# A Helical Minibinder on a DUF4268 Domain: Reading the Interface Residue by Residue

## The surface the binder covers

The patch of target covered here is built from helices and the loops between them. One part runs from Glu15 through Val16, Arg18, Thr19 and Ile20 into a loop of Val21, Pro22 and Asp23. Another begins in the loop at Gln131, Pro132 and Glu133 and continues along helical residues Phe136, Glu137, Val143, Asp144 and Ala147. Greasy side chains such as Ile20, Phe136 and Val143 therefore lie among several acids: Glu15, Asp23, Glu133, Glu137 and Asp144.

The target is a DUF4268 domain-containing protein from Acidimicrobiia, and the sequence shown may be one domain of it. Structures and outcomes alike were computed, not measured: they are a model's predictions of binding, judged from how it scored each interface.

Target sequence: MAKPAGPSAFEGAVEVVRTIVPDDLGPFKAGGHRWGMKLWFGQQPVVPKFHYEAQLLGGKHVGKGVTVAIEVGFHAEHADDGENERLLAGLVAAEKKWRKALGPDAVAGPFLGRASWRRLSETWIDPDLGQPELGFEVAARLVDYAAALEPILRALPPPDRV

The binder is a 94-residue helical minibinder that meets this surface mainly through its helices 3 and 4.

Starting design: MRRWERRLRRYLRRIGLSEESLAEVMRTPVPRYLVIAYYEYKESGDEEYAEKIGRMLRALGYVFKKYGAVFDIEPGEEQLDFAEALVKYIEEHS

In the starting model, helix 3 of the binder placed Pro29, Val30, Tyr33 and Ile36 against the target, with Thr28 just before it in a loop. Helix 4 contributed Lys52, Arg55, Met56, Ala59, Tyr62, Val63 and Lys66. Lys52 paired with the target's Glu133, Arg55 with its Glu137 and Lys66 with its Asp23, while the apolar residues packed between these charged contacts.

## Around the target's Asp144 and Glu133

The first variant carried Tyr62Arg, on binder helix 4, and it ranked higher than the starting design. Tyr62 had packed on the target's Ile20, Pro22 and Val143 and hydrogen-bonded to Asp144. Arg62 kept only the packing on Val143 but formed a salt bridge with Asp144. A positive charge facing an acid probably repaid the lost packing. Tyr62Arg was carried forward and became the current lead.

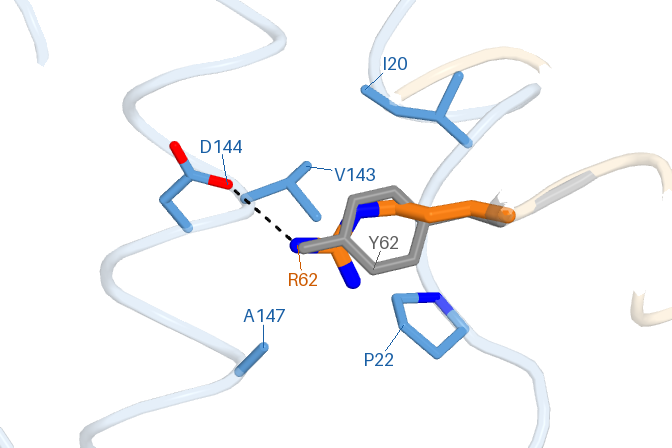
Close-up of Tyr62Arg, with the old side chain in gray, the new one in orange and target residues Ile20, Pro22, Val143, Asp144 and Ala147 in blue. Each close-up shows one of several predicted models, with close polar atoms joined by dashes; the text counts only contacts that most of the models share.

Ala37Tyr came next, on binder helix 3, and the model considered this variant less likely to bind than the current lead. Ala37 had made no steady contact with the target. Tyr37 packed on the target's Glu133 and Phe136 and hydrogen-bonded to Glu137, yet its neighbors gave ground: Val30 lost its packing on Phe136, and Lys52 and Met56 lost theirs on Glu133. The likely reason is crowding, since a bulky ring replaced a very small side chain. The lead stayed as it was.

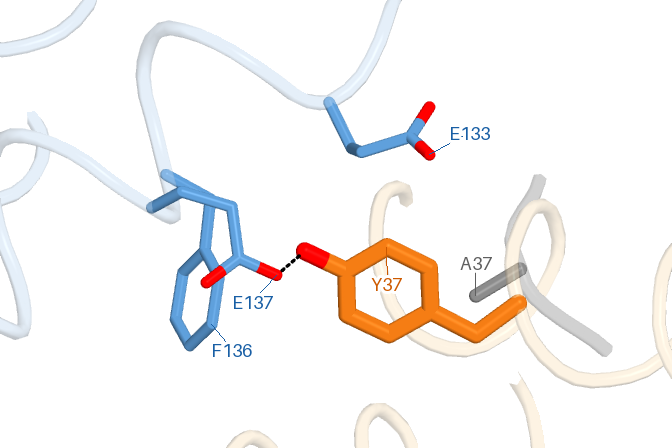
Close-up of Ala37Tyr beside target residues Glu133, Phe136 and Glu137.

With Lys52Phe, on binder helix 4, predicted affinity decreased sharply. Lys52 had hydrogen-bonded to the target's Gln131 and both packed on and formed a salt bridge with Glu133. Phe52 packed on Glu133, Phe136 and Glu137 but could offer neither polar interaction, and the binder's Met56 lost its packing on Glu133. An uncharged ring next to two acids is probably a poor trade for a lysine. The change was dropped.

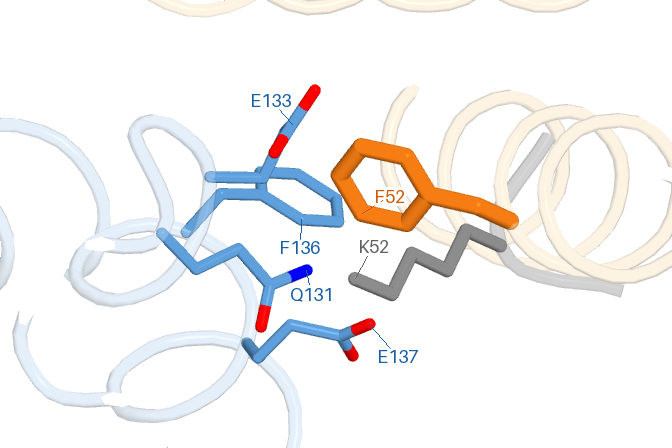
Close-up of Lys52Phe, with target residues Gln131, Glu133, Phe136 and Glu137.

## Binder helix 3 and its neighbors

Val30Ile, near the start of binder helix 3, improved predicted binding over the current lead. Val30 had packed on the target's Thr19 and Phe136, whereas Ile30 was modelled against Ile20 instead. The list of contacts did not grow, so it does not fully account for the gain; the slightly larger apolar side chain may simply suit this greasy spot better. The variant became the new lead, now carrying Arg62 and Ile30.

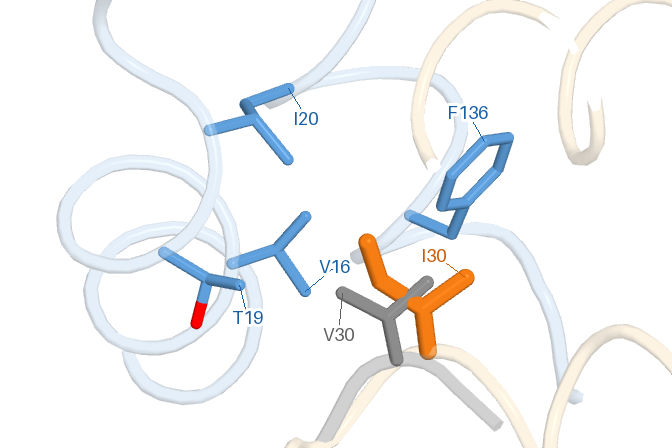
Close-up of Val30Ile near target residues Val16, Thr19, Ile20 and Phe136.

Lys52Arg + Arg55Tyr altered two positions on binder helix 4 at once, and the variant ranked far lower than the lead. Arg52 kept the hydrogen bond to the target's Gln131 and formed salt bridges with both Glu133 and Glu137. Tyr55 gave up the salt bridge that Arg55 had made with Glu137, packing instead on Ala140 and Asp144 and hydrogen-bonding to Asp144 and to the backbone of Ala140 and Arg141. Losing one of two positive charges near these acids may have mattered, but the pair does not show which change did the harm. Neither was kept.

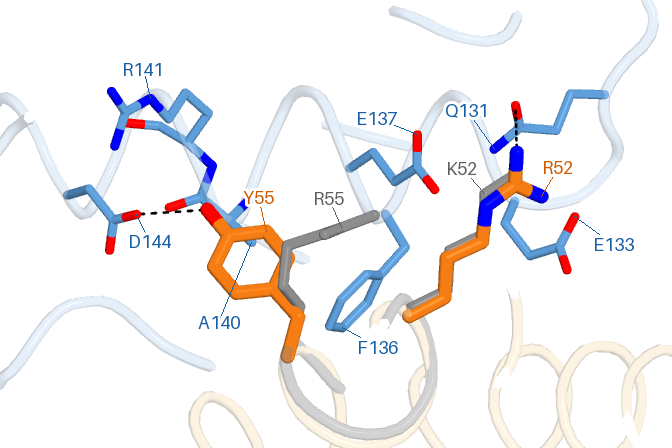
Close-up of Lys52Arg + Arg55Tyr, with target residues Gln131, Glu133, Phe136, Glu137, Ala140, Arg141 and Asp144.

Ala37Tyr was then modelled again, this time on the lead containing Ile30, and predicted binding was strongly reduced. Tyr37 made the same contacts as before with the target's Glu133, Phe136 and Glu137. Around it, Lys52 again lost its packing on Glu133, and Ile30 moved from Ile20 to Phe136. As in the earlier background, the new ring appears to have gained its contacts at the expense of its neighbors. Ala37 remained in the lead.

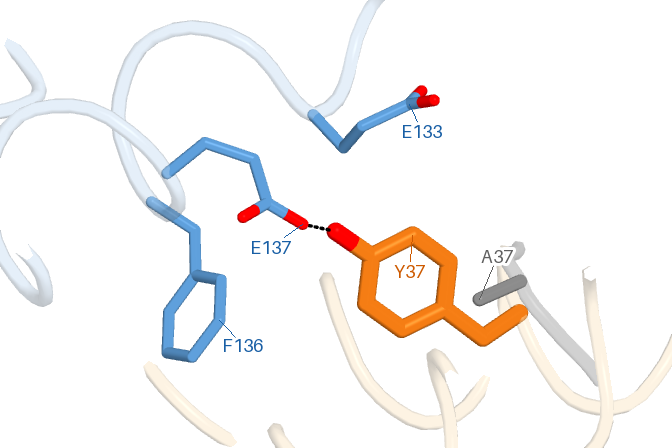
Close-up of Ala37Tyr in the Ile30 background, with target residues Glu133, Phe136 and Glu137.

The variant with Tyr33Glu, in the middle of binder helix 3, was much less likely to bind, by the model. Tyr33 had packed on the target's Glu133 and Phe136. Glu33 lost that packing and brought its negative charge close to that of Glu133. Repulsion between like charges, along with the loss of an aromatic surface, offers a simple explanation. The lead was unchanged.

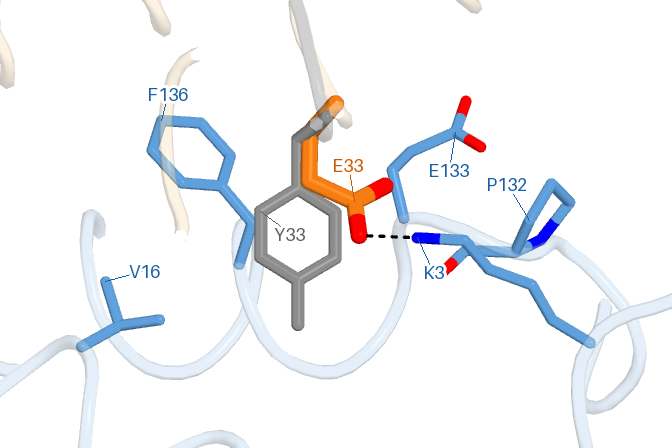
Close-up of Tyr33Glu, with target residues Lys3, Val16, Pro132, Glu133 and Phe136.

Pro29Asn, at the beginning of binder helix 3, ranked lower than the lead. Pro29 had packed on the target's Glu15. Asn29 hydrogen-bonded to the backbone of Glu15 and to Thr19, so the position looked busier than before. Nearby, however, both Ile30 and Arg62 lost their packing on Ile20, while Ile30 turned to Thr19 and Phe136. The new hydrogen bonds evidently did not compensate in the model, perhaps because a polar side chain had replaced an apolar one. Pro29 stayed.

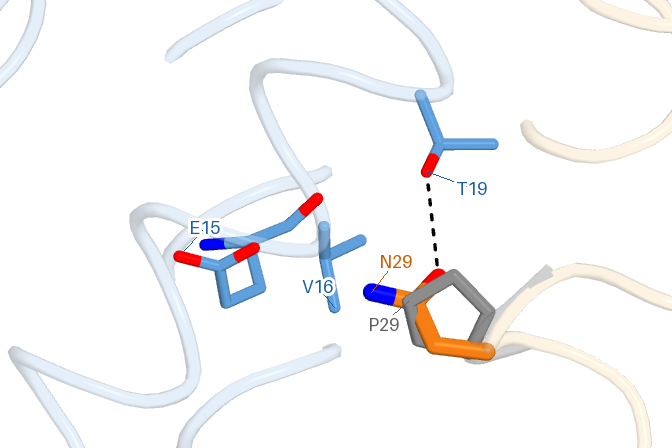
Close-up of Pro29Asn, with target residues Glu15, Val16 and Thr19.

With Ile30Trp, at the position where isoleucine had replaced valine, predicted affinity fell a long way. Trp30 touched more of the target than Ile30 did, packing on Thr19, Ile20 and Phe136 rather than on Ile20 alone. The binder's Arg62, meanwhile, lost its packing on Ile20. The side chain was probably too large for the space, so that extra contact came with a poorer overall fit. Ile30 was retained.

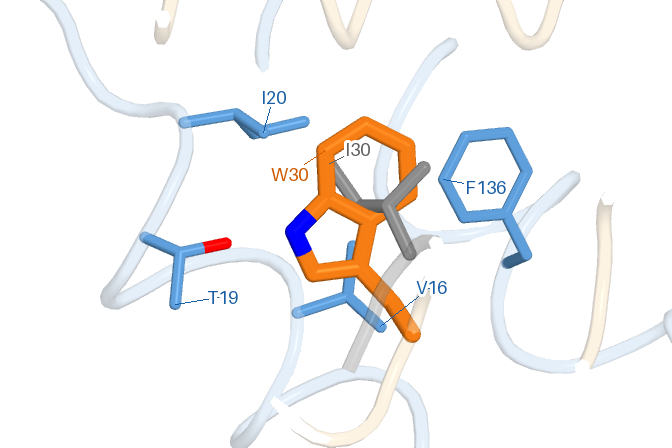
Close-up of Ile30Trp, with target residues Val16, Thr19, Ile20 and Phe136.

## Binder helix 4 over the target's Ile20

Ala59Lys + Arg62Lys placed two lysines on binder helix 4, and the variant ranked far below the lead. Ala59 had packed on the target's Ile20 and Phe136; Arg62 had packed on Ile20 and Val143 and formed a salt bridge with Asp144. The model could not settle either lysine in a reliable position. A long charged side chain probably sits badly where a small alanine met greasy residues, but the two effects cannot be separated here. Both changes were discarded.

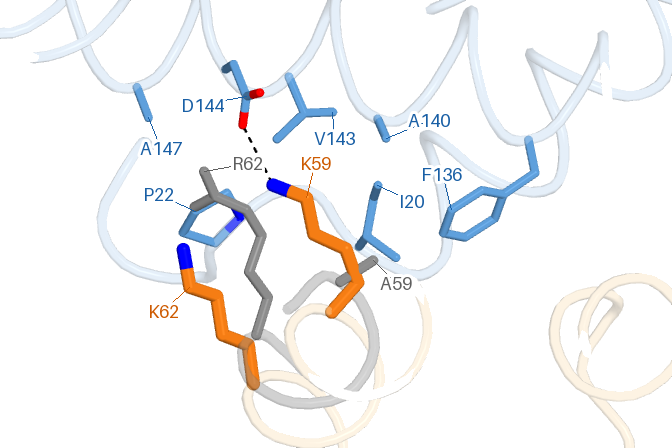
Close-up of Ala59Lys + Arg62Lys, with target residues Ile20, Pro22, Phe136, Ala140, Val143, Asp144 and Ala147.

Arg62Asp changed the same helix 4 position alone, and predicted binding was reduced. The packing of Arg62 on the target's Ile20 and Val143 disappeared, as did its salt bridge with Asp144; Asp62 made no steady contact at all. The binder's Ala59 also lost Ile20, and its Val63 lost Thr19. Reversing the charge opposite an acid is the likely fault, in keeping with the gain seen when arginine first arrived here. Arg62 was kept.

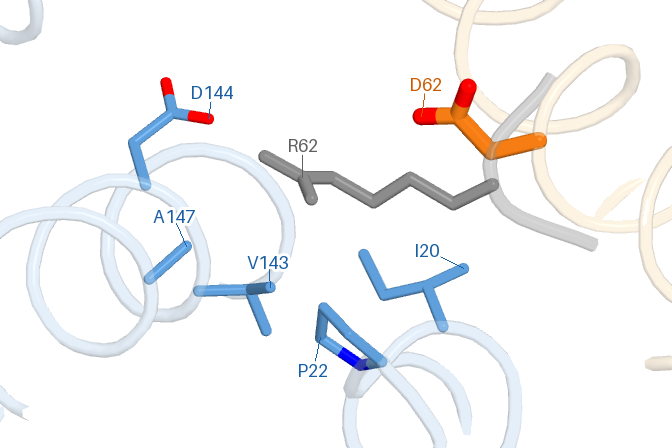
Close-up of Arg62Asp, with target residues Ile20, Pro22, Val143, Asp144 and Ala147.

For Ala59Met, again on binder helix 4, the model predicted much weaker binding. Met59 packed on the target's Ile20 and Phe136, exactly the residues Ala59 had touched. Its neighbors fared differently: Ile30 lost its packing on Ile20, and Arg62 lost its packing on both Ile20 and Val143, although Pro29 gained a contact with Val16. The larger side chain probably pushed others out of place, so the alanine remained.

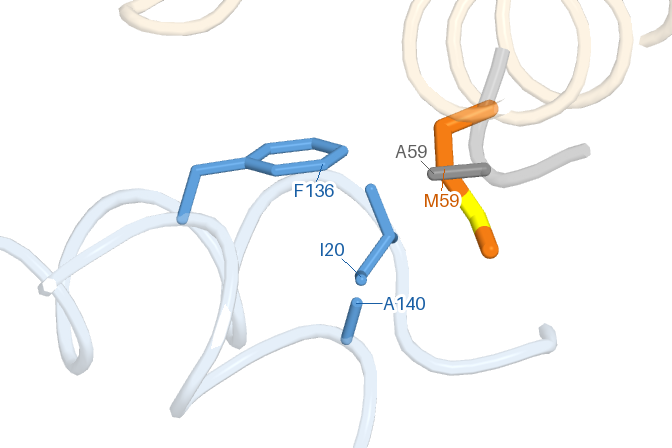
Close-up of Ala59Met, with target residues Ile20, Phe136 and Ala140.

Pro29Asp + Met56Thr joined a change at the start of binder helix 3 to one on helix 4, and the variant ranked lower than the lead. Asp29 lost the packing of Pro29 on the target's Glu15 and made no steady contact. Thr56 kept Phe136 but not Glu133, both of which Met56 had packed on. Elsewhere, Lys52 lost its hydrogen bond to Gln131, Ile36 lost Pro132, and the binder's Glu40 came close to the like-charged Glu133. Lost apolar surface is a plausible cause, though the pair leaves the blame undivided. The lead did not change.

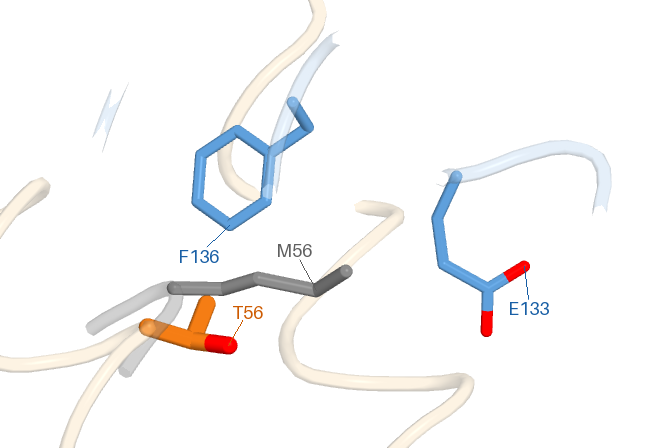
Close-up of Met56Thr, from the variant Pro29Asp + Met56Thr, with target residues Glu133 and Phe136.

Lys52Phe was modelled once more, now with Ile30 and Arg62 in place, and predicted affinity again decreased sharply. Phe52 packed only on the target's Glu137, in exchange for the Lys52 contacts with Gln131 and Glu133. The loss of a positive charge beside Glu133 remains the simplest explanation, and it fits both backgrounds. Lys52 stayed in the lead.

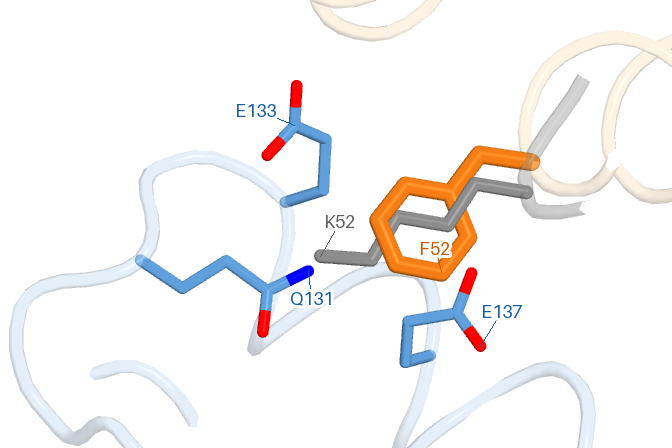
Close-up of Lys52Phe in the later background, with target residues Gln131, Glu133 and Glu137.

## Helix 1 and the surroundings of the target's Phe136

Trp4Tyr + Glu43Arg paired a change on binder helix 1 with one on helix 3, and the variant ranked higher than the lead. None of the four side chains, old or new, made a steady contact with the target. The only listed difference was that Ile30 lost its packing on the target's Ile20, which would not suggest a gain. The contacts therefore do not explain the result, and the pair does not show which change helped. Both were carried forward, joining Ile30 and Arg62 in the new lead.

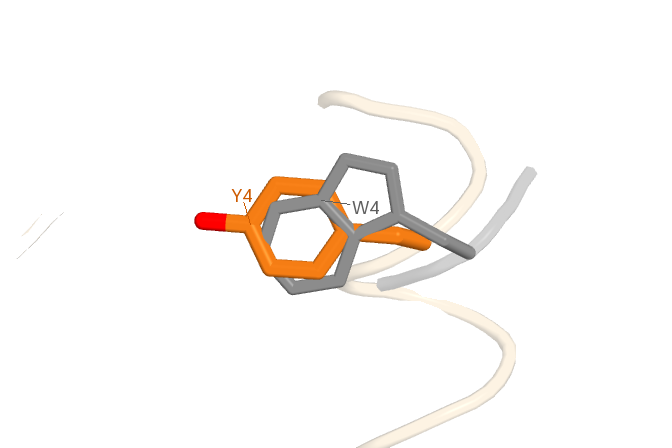
Close-up of Trp4Tyr, from the variant Trp4Tyr + Glu43Arg, with no target residue close enough to be drawn.

Glu51Lys + Met56Phe followed, both on binder helix 4, and this variant was much less likely to bind, by the model. Position 51 touched nothing on the target before or after. Phe56 kept the packing of Met56 on Glu133 and Phe136 and added Glu137, while Ile30 regained Ile20. More contacts thus accompanied a clearly poorer prediction. A stiff ring may fit less well than a flexible methionine, but the contacts do not show this, and Glu51Lys cannot be excluded as the cause. Neither change was adopted.

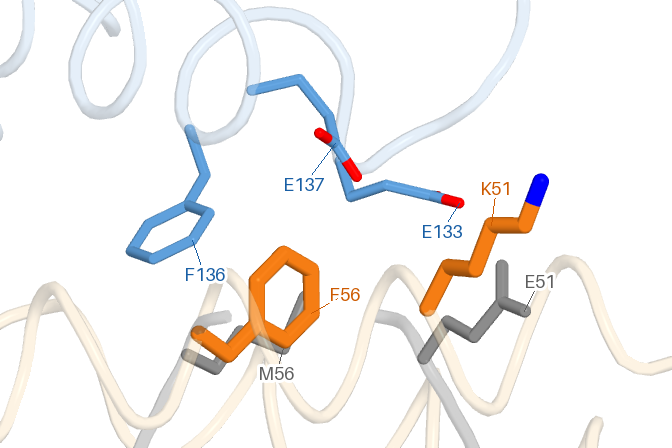
Close-up of Glu51Lys + Met56Phe, with target residues Glu133, Phe136 and Glu137.

Arg55Gln tested this helix 4 position by itself, and predicted binding was greatly reduced. Arg55 had formed a salt bridge with the target's Glu137. Gln55 made only marginal contact with Glu137 and Phe136. Glutamine is polar but uncharged, so the missing charge pair is the likely reason. The arginine was kept.

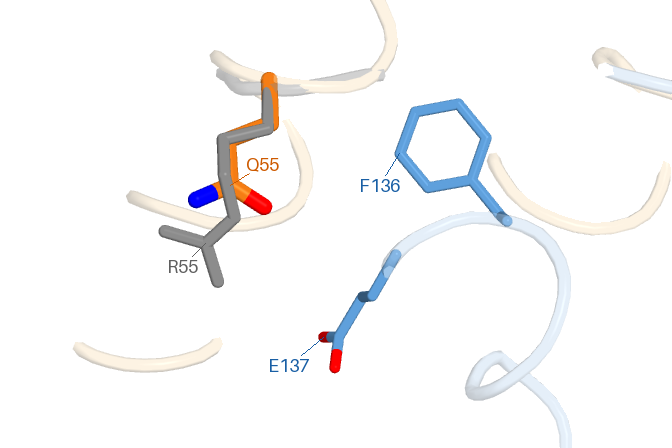
Close-up of Arg55Gln, with target residues Phe136 and Glu137.

Tyr33Glu returned in the lead that carried Tyr4 and Arg43, and it ranked far lower. Tyr33 now packed on the target's Pro132, Glu133 and Phe136, and the model found no dependable placement for Glu33. An acid here would again swap aromatic surface for a negative charge near Glu133. Tyr33 was retained.

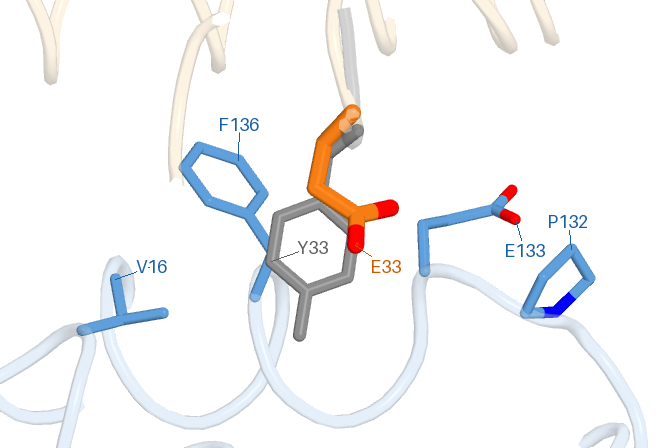
Close-up of Tyr33Glu in the later background, with target residues Val16, Pro132, Glu133 and Phe136.

## The complete interface

The best design overall was therefore the starting sequence with Trp4Tyr + Val30Ile + Glu43Arg + Tyr62Arg, and it ranked far higher than the start.

Final design: MRRYERRLRRYLRRIGLSEESLAEVMRTPIPRYLVIAYYEYKRSGDEEYAEKIGRMLRALGRVFKKYGAVFDIEPGEEQLDFAEALVKYIEEHS

In its model, Lys52, Arg55, Arg62 and Lys66 of the binder paired with the target's Glu133, Glu137, Asp144 and Asp23. The binder's Arg32, never altered, also formed a salt bridge with Glu15 that was absent from the starting model.

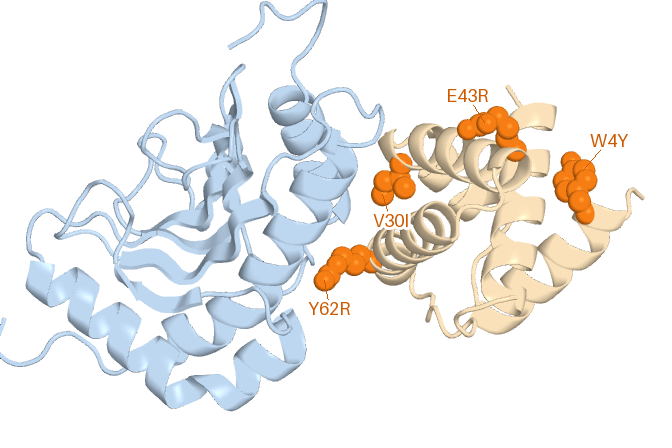
The whole final complex, with the target in pale blue, the binder in pale orange and the side chains that differ from the start as orange spheres.

## What this target wants from a binder

The predictions favor positive charge on binder helix 4, set against the target's acids. Lysine at position 52 serves Glu133 and Gln131, and phenylalanine there ranked far lower in both backgrounds. Arginine at 55 serves Glu137; glutamine alone was enough to lower the prediction greatly. Arginine at 62 serves Asp144, where it ranked above tyrosine and aspartate. Lysine at 62 was seen only alongside Ala59Lys, so its own effect is unknown.

Between these charges, the predictions favor apolar side chains of the right size. Position 30 did best with isoleucine, ahead of valine and far ahead of tryptophan. Position 33 favors tyrosine, and glutamate should be avoided there. Alanine suits positions 37 and 59, where larger side chains ranked lower even when they touched the target, although lysine at 59 was never isolated. Proline at 29 was preferred to asparagine. Methionine at 56 looks worth keeping, but more tentatively, because both of its replacements arrived with a second change.

Thr28, Ile36, Val63 and Lys66 kept contacts in the final model but were never varied, so their importance is untested. The gain from Tyr4 and Arg43 is a reminder that positions away from the interface can shift a prediction for reasons the contacts do not reveal. Above all, more contacts did not reliably mean a better rank: the predictions favor matched charge and a comfortable fit over sheer bulk.